Tuning a nanobody against a DUF2513 protein

The target was a DUF2513 domain-containing protein from Pseudomonadota. The site was a helical surface where small and hydrophobic residues lay between charged side chains.

Target sequence: MRRDPDLEREILLAIESYDGEAAPGYANLGDLGAARIQVNYQVRLLDEAGLIFAVDAETMGDRFAMLPIRLTMAGHEYLDTIRDEEVWRRTKEGARAVGSFSLATLGALARGLVREKIRKHTGVEVDL

Starting nanobody sequence: EVQLVESGGGLVQAGGSLRLSCVASGIDYDLKFMAWYRQPPGNERDWVATIFEDEAYYADSVKGRFTVSRDNAKNTLYLQMNSLEPEDTATYYCWDLFDDIWGQGTLVTVSS

In silico complex, binder last:
Amino acid sequence: MRRDPDLEREILLAIESYDGEAAPGYANLGDLGAARIQVNYQVRLLDEAGLIFAVDAETMGDRFAMLPIRLTMAGHEYLDTIRDEEVWRRTKEGARAVGSFSLATLGALARGLVREKIRKHTGVEVDL
Amino acid sequence: EVQLVESGGGLVQAGGSLRLSCVASGIDYDLKFMAWYRQPPGNERDWVATIFEDEAYYADSVKGRFTVSRDNAKNTLYLQMNSLEPEDTATYYCWDLFDDIWGQGTLVTVSS
Repeated sequence: MRRDPDLEREILLAIESYDGEAAPGYANLGDLGAARIQVNYQVRLLDEAGLIFAVDAETMGDRFAMLPIRLTMAGHEYLDTIRDEEVWRRTKEGARAVGSFSLATLGALARGLVREKIRKHTGVEVDL
Repeated sequence: EVQLVESGGGLVQAGGSLRLSCVASGIDYDLKFMAWYRQPPGNERDWVATIFEDEAYYADSVKGRFTVSRDNAKNTLYLQMNSLEPEDTATYYCWDLFDDIWGQGTLVTVSS
């Protein structure tokens, strides 16, 4: 199973947008247009990376299954940098031009792009 | 307004060397993410080399032969090309990811 950065982003967005109320408070990801095993695998990787908090729900009939509970603070911060569609497209262009789709690389690129967007719009230089 | 201008292209014999320059103009320009691409005649633009966060990255086809560098005081990106091959013939462009701008290109022709 391979990492899918686009699917990972869609999962983060889905968890953020889920507004279910009661315990057991876990997010319903809905239909993400990907196979269930692929979604399960990316959720497990996002949990391992500390971007989400999820609980193990694996069964023989449902490999890699996890119940996503919420974004962590790191998950929110990462999603904030890559949330914009144009920023995400350009982040991936940069990742190809460095040969790495690691979360660290994606985050650094996205932060740079967001910082530049703010500078062009306001004239103010910010650290992110 | 930010502009990128490449120079240093020309005709060179196989095995030769060239140094390309890309000069950035604009107030307080910062060369944070700069890349070289090339477009061989009749083909799509291919990635060559990148500088990002003081690290250099290279396409496999140019590793060991090409070196990307920059001089922030002069707002200039360089591409040192050694051991040139006919397959290196292309128009070379510099690209700034963060400003999303390209230069006009400089033609490199490597003859056998």

Every structure and binding outcome here was computed by a model, not measured. Residues are numbered sequentially along each chain, without an antibody scheme.

At the start, the binder's Phe33 in CDR1, along with Phe52 and Tyr57 in CDR2, gathered around target Val98. In CDR3, Leu97 and Phe98 lay against target Leu113. Each mutant was made from, and compared with, the best design so far, called the parent sequence.

1. When Trp95→Ile, Leu97→Phe and Asp100→His were introduced, the predicted verdict for binding was severe impairment. In the parent sequence, Trp95 had rested on target Glu93, Leu97 on target Arg90, Gly94 and Leu113, and Asp100 on target Arg90. The mutant could not be placed reliably, and the damage could not be traced to any one of these CDR3 changes.

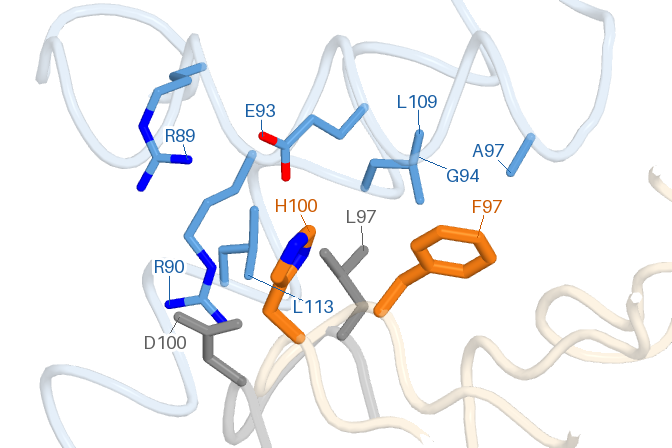
Leu97→Phe and Asp100→His near target Arg90, Gly94 and Leu113, with old side chains in gray, new ones in orange and target residues in blue. Here and below, any dashes link polar atoms that lie close in one sampled model; only those that persist from model to model count as bonds in the text.

2. Against the target, the Phe98→Asn form was predicted to perform far worse than the parent sequence. The ring had covered target Gly112, Leu113 and Glu116. No convincing complex emerged with asparagine, which was probably too small and polar to replace it.

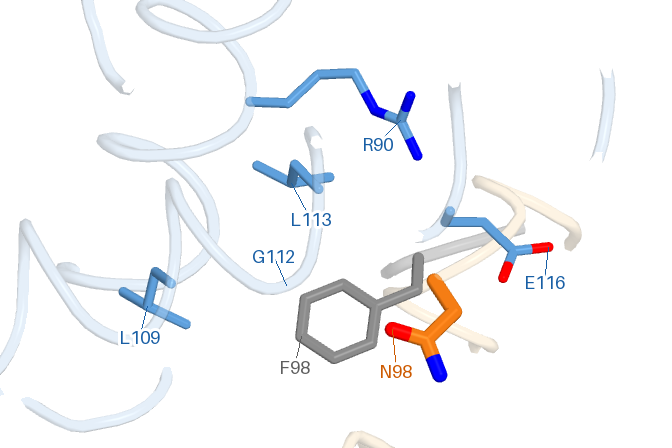
Phe98→Asn, laid onto the parent's pose, beside target Gly112, Leu113 and Glu116.

3. For Tyr57→Met, modelled binding was much lower. Tyrosine had leaned on target Val98, and with methionine the binder's position became uncertain. Methionine is hydrophobic too, so the flat, rigid ring may have been what mattered.

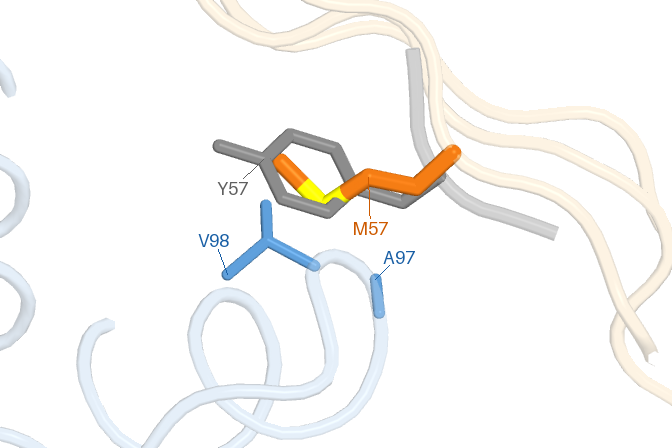
Tyr57→Met beside target Ala97 and Val98.

4. With Thr50→Tyr, Tyr57→Thr and Phe98→Ile, the computed verdict was a large loss of binding. Thr50 in CDR2 had hydrogen-bonded to the backbone of target Ala97, while Tyr57 and Phe98 had covered target Val98 and Leu113, respectively. The model found no dependable arrangement, and either added bulk or missing rings could have been responsible.

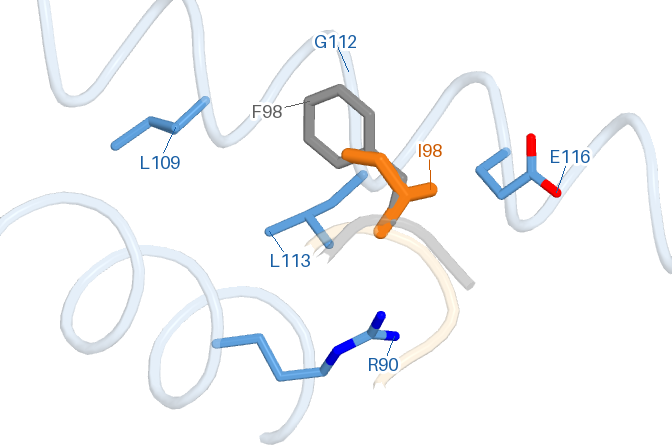
Phe98→Ile, overlaid on the parent's pose, near target Gly112, Leu113 and Glu116.

5. The Lys32→Ser form performed better than the parent sequence in the prediction. The CDR1 lysine had held its positive charge close to target Arg115. Serine made no lasting contact, so the gain plausibly came from relieving repulsion. Elsewhere, the binder's Asp28 gained a backbone hydrogen bond to target Arg119, and framework Trp47 reached target Val98. This mutant became the parent sequence.

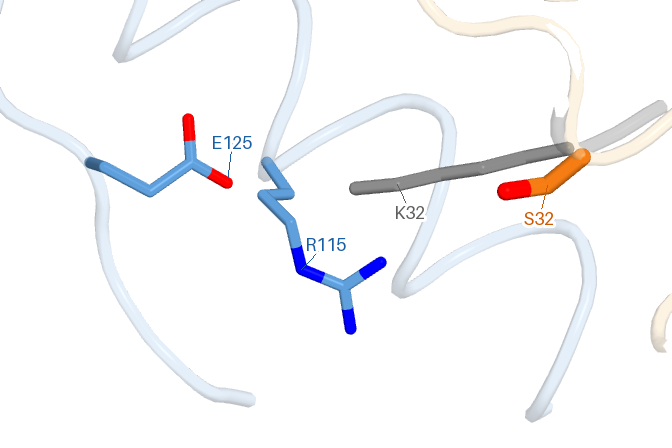
Lys32→Ser with target Arg115 and Glu125.

6. For Phe33→Ser, predicted binding fell steeply. Phenylalanine had nestled among target Gly94, Ala97, Val98 and Leu109. The mutant had no trustworthy placement, probably because a small hydroxyl side chain could not cover that nonpolar patch.

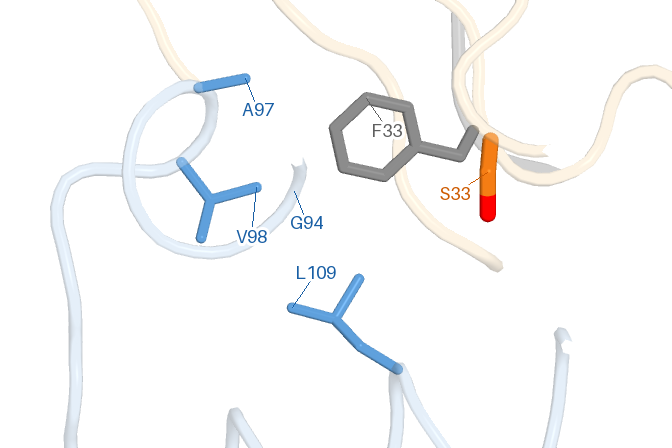
Phe33→Ser among target Gly94, Ala97, Val98 and Leu109.

7. When Phe33→Trp was introduced, the modelled verdict was heavy impairment. Tryptophan offered the same patch an aromatic surface, yet gave no credible complex. Its double ring may have been too large for the space phenylalanine had filled.

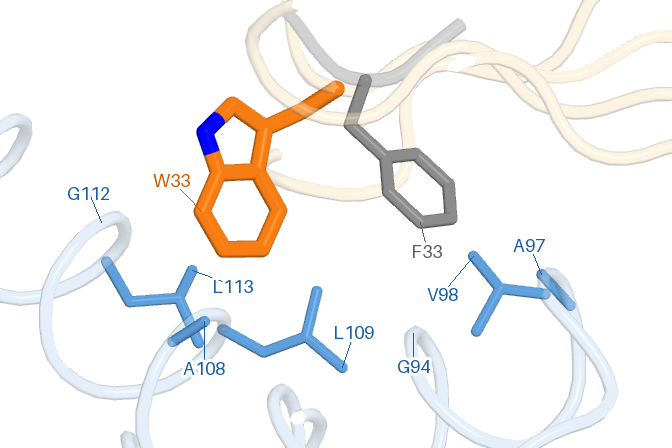
Phe33→Trp with target Gly94, Ala97, Val98 and Leu109.

8. Against the target, the Asp99→Glu form was expected to perform worse than the parent sequence. Both acids formed salt bridges from CDR3 to target Arg119 and Lys120, and both sat near the like charge of target Glu116. The binder's Asp28 lost its backbone hydrogen bond to target Arg119, although its Asp100 also escaped the nearby charge of target Glu86. These contacts did not clearly explain the decline.

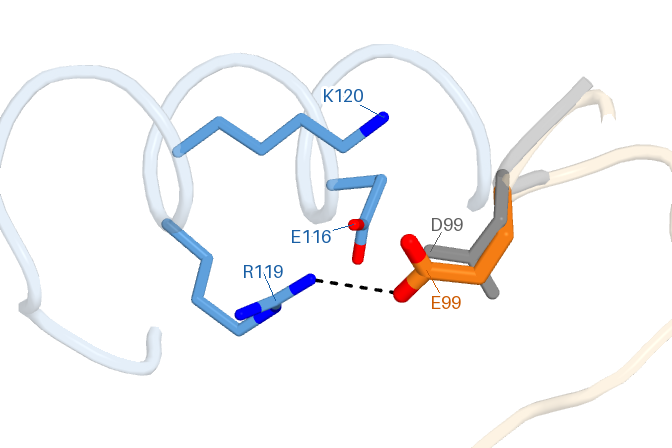
Asp99→Glu near target Glu116, Arg119 and Lys120.

9. For Phe33→Tyr, Thr50→Arg and Phe52→Leu together, computed binding was far lower. The original residues had met the target around Ala97, Val98 and Leu109, and their replacements could not be positioned with confidence. An extra hydroxyl, a long charged chain or a lost ring might each have suited that nonpolar surface poorly.

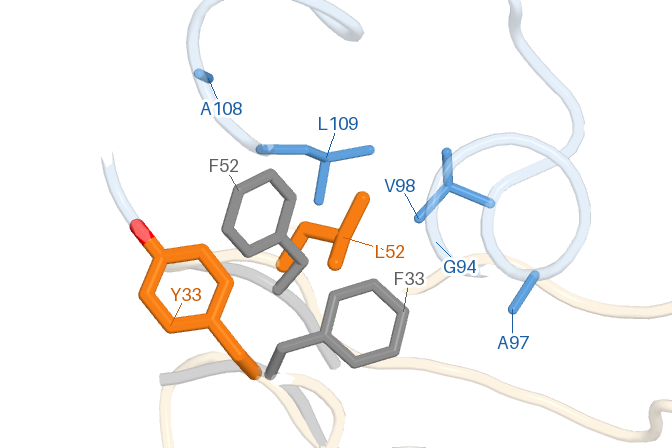
Phe33→Tyr and Phe52→Leu, laid onto the parent's pose, around target Ala97, Val98 and Leu109.

10. Introducing Tyr57→Gln brought a prediction of greatly impaired binding. The ring that had touched target Val98 gave way to a flexible polar chain, and the complex was left unresolved. As with methionine, this suggested a need for an aromatic side chain.

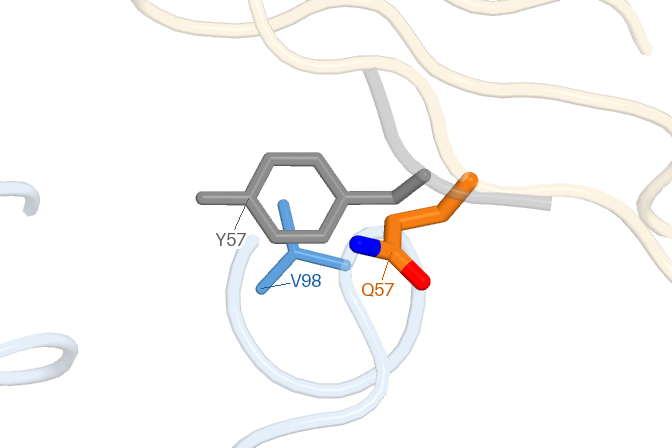
Tyr57→Gln beside target Val98.

11. The form carrying Asp30→Leu, Tyr57→Thr and Trp95→Glu fared far worse than the parent sequence in the model. Asp30 in CDR1 had only grazed target Glu116 and Arg119, whereas Tyr57 and Trp95 had rested on target Val98 and Glu93. No reliable structure resulted. Losing the rings or bringing an acid toward target Glu93 could have hurt, but the effects were not separable.

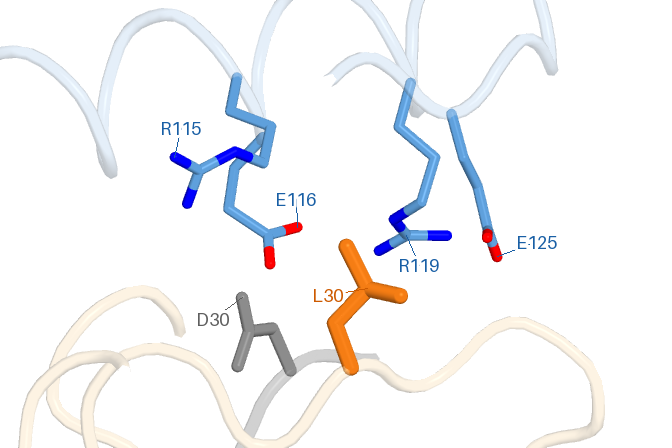
Asp30→Leu near target Arg115, Glu116 and Arg119.

12. For Phe52→Gln, expected binding dropped sharply. Phenylalanine had lain across target Val98, Ala108 and Leu109, whose side chains offer an amide no hydrogen-bonding partner. That mismatch may explain why the model settled on no clear binding mode.

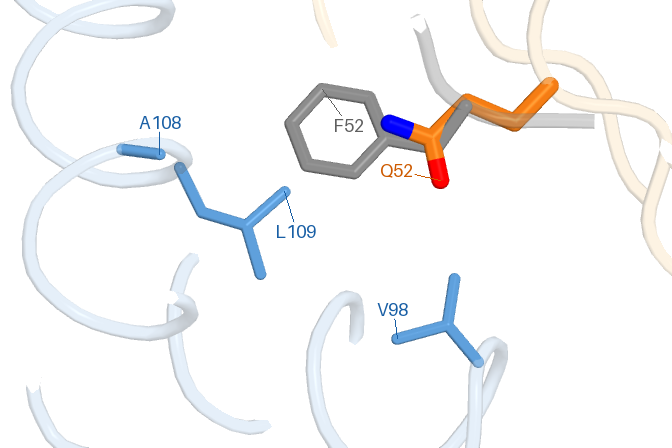
Phe52→Gln with target Val98, Ala108 and Leu109.

13. When Phe98→Leu was introduced, the predicted verdict was a major impairment. Leucine kept the hydrophobic character of the residue facing target Gly112 and Leu113, but the fit became doubtful. Glycine leaves a flat opening on a helix, which a ring probably covered better than a branched chain could.

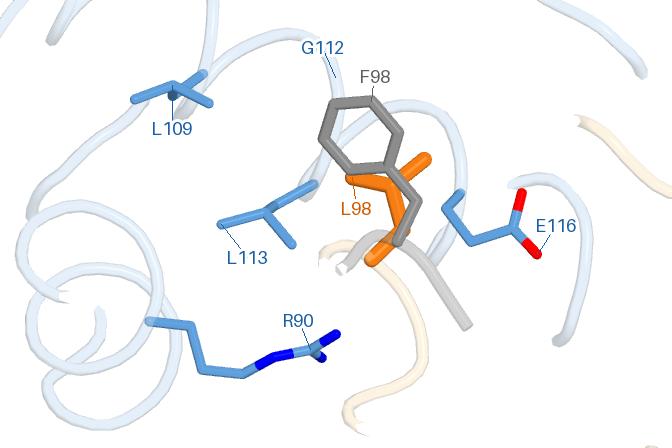
Phe98→Leu beside target Gly112, Leu113 and Glu116.

14. Against the target, the form with Asp28→Gln, Phe98→Tyr and Asp99→Trp was computed to perform worse than the parent sequence. Tyr98 kept the ring's packing and added a hydrogen bond, involving backbone, with target Lys120. However, Trp99 merely rested on that lysine in place of the old salt bridges, Gln28 only brushed target Arg119 where Asp28 had hydrogen-bonded, and Trp47 left target Val98. The losses may have outweighed the gain, though no change was isolated.

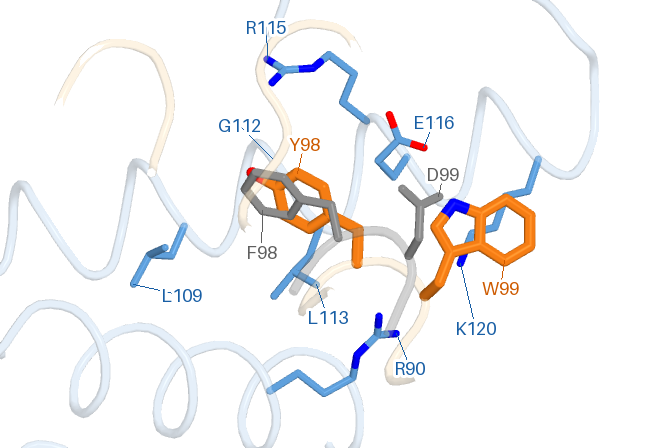
Phe98→Tyr and Asp99→Trp near target Leu113, Glu116 and Lys120.

15. For Phe52→Trp, predicted binding was higher. The larger ring stayed on target Ala108 and Leu109 and exchanged target Val98 for Thr105. Better coverage of this helical stretch probably made up for losing both Trp47's contact with target Val98 and Asp99's salt bridge to target Arg119. Trp52 joined Ser32 in the parent sequence.

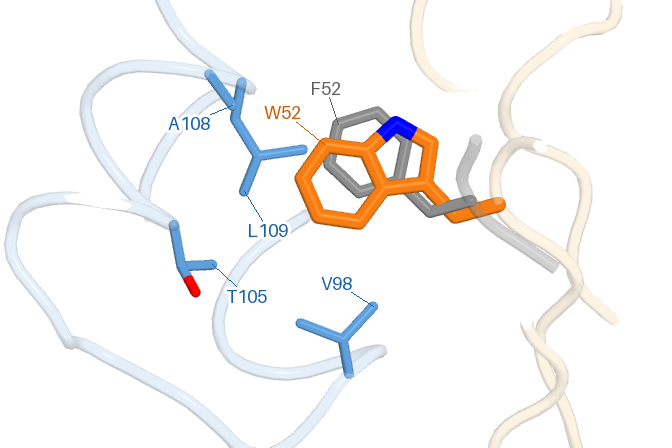
Phe52→Trp with target Val98, Thr105, Ala108 and Leu109.

16. With Tyr57→Phe, Leu97→Tyr and Asp99→Arg, the modelled verdict for binding was improvement. Phe57 kept a ring on target Val98. Tyr97 retained leucine's contacts, reached target Leu109 and added a hydrogen bond to the backbone of target Arg90. Arg99 shed the like-charge pairing with target Glu116, but gave up the salt bridge to target Lys120 and sat near the positive target Arg119. The binder's Phe98 also reached target Leu109 while losing its backbone hydrogen bond to Arg90. In CDR1, Asp28 lost a salt bridge to target Arg119, and Asp30 no longer sat close to target Glu116. Fuller packing may have helped, but no single change could take the credit. All three were carried forward.

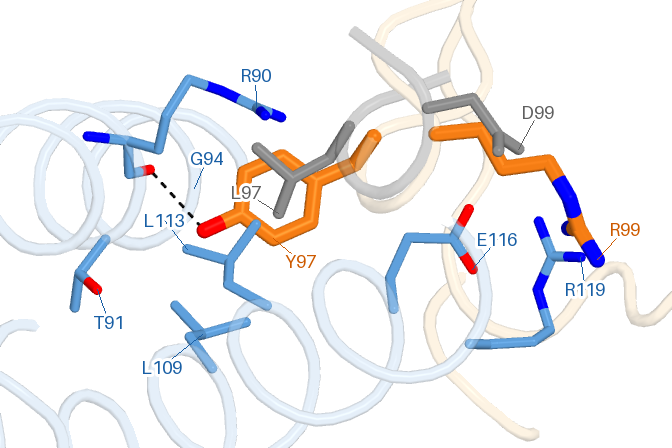
Leu97→Tyr and Asp99→Arg with target Arg90, Leu109, Glu116 and Arg119.

17. The Phe33→Leu, Thr50→Phe and Tyr97→Phe form was predicted to perform far worse than the parent sequence. The binder sat differently, with these residues leaving the patch around target Gly94 and Ala97. Leu33 now met target Ile118, Phe50 met target Ile118 and Thr122, and Phe97 met target Lys117. Together, the changes seemed to have spoiled the original fit.

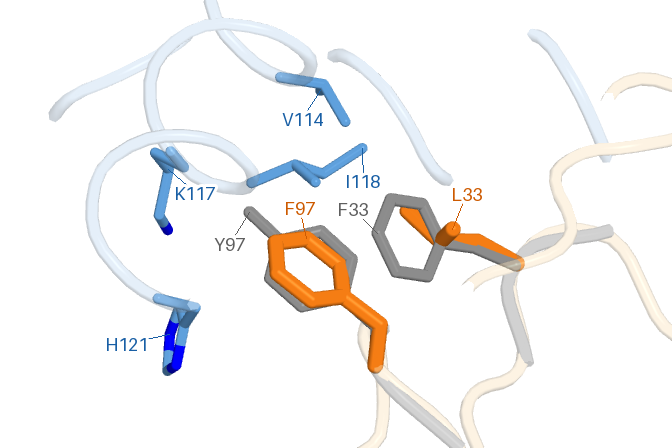
Tyr97→Phe and Phe33→Leu near target Lys117 and Ile118, with the old binder laid onto the new pose.

18. For Phe33→Val, computed binding was much lower. Phenylalanine had spanned target Gly94, Ala97, Val98 and Leu109, while valine scarcely reached Leu109. Taken with serine and tryptophan, this suggested a space closely matched to phenylalanine.

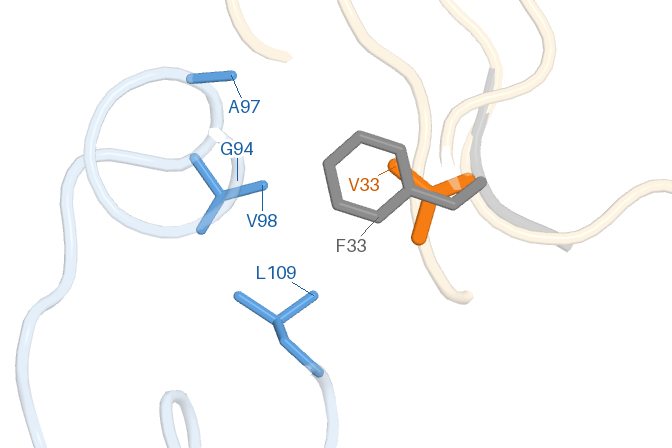
Phe33→Val among target Gly94, Ala97, Val98 and Leu109.

19. When Tyr97→Asp, Phe98→Val and Arg99→Tyr were introduced, the predicted verdict was severe impairment. Tyr97 and Phe98 had both covered target Leu109 and Leu113, with Arg99 near target Arg119. The mutant could not be seated reliably. An acid and a short branched chain were plausibly poor partners for those leucines, although each change's share remained unknown.

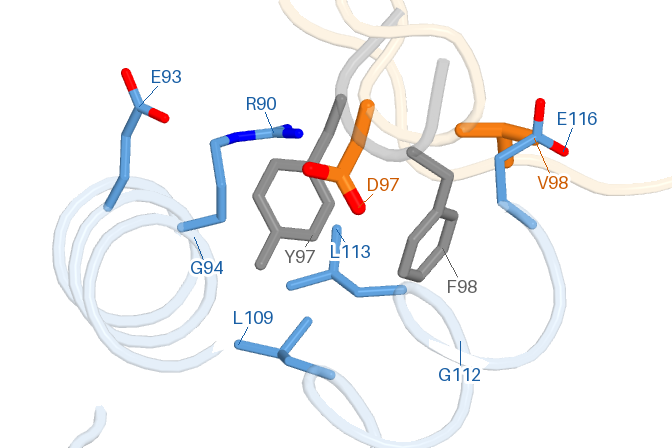
Tyr97→Asp and Phe98→Val, overlaid on the parent's pose, near target Arg90, Leu109 and Leu113.

The best design was mutant 16, which carried Lys32→Ser, Phe52→Trp, Tyr57→Phe, Leu97→Tyr and Asp99→Arg. It was predicted to bind far better than the starting nanobody, with a confidently modelled interface.

Final sequence: EVQLVESGGGLVQAGGSLRLSCVASGIDYDLSFMAWYRQPPGNERDWVATIWEDEAFYADSVKGRFTVSRDNAKNTLYLQMNSLEPEDTATYYCWDYFRDIWGQGTLVTVSS

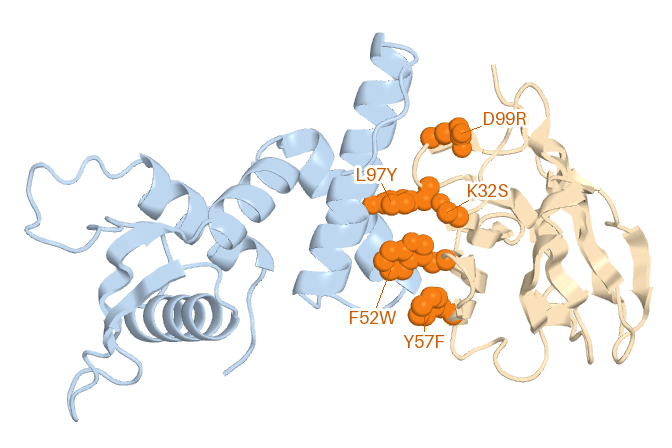
The whole final complex, with the target in pale blue, the binder in pale orange and side chains that differ from the start as orange spheres.

Against this target, the predictions favored aromatic rings, each of a suitable size, laid over the nonpolar helical surface. Binder position 33 preferred phenylalanine against target Gly94, Ala97, Val98 and Leu109, while position 52 benefited from tryptophan reaching target Thr105. Binder positions 57 and 98 appeared to need rings over target Val98 and target Gly112 and Leu113, respectively. The best design also placed Tyr97 against target Arg90, Thr50 at the backbone of target Ala97 and Trp95 on target Glu93, though none of these was tested alone.

At the charged edge, the predictions favored neutral serine over lysine at binder position 32, near target Arg115, and a salt bridge from position 99 was not essential. They argued against shrinking or enlarging the binder's Phe33, putting glutamine at position 52, or trading the rings at 57 and 98 for non-aromatic side chains, even hydrophobic ones.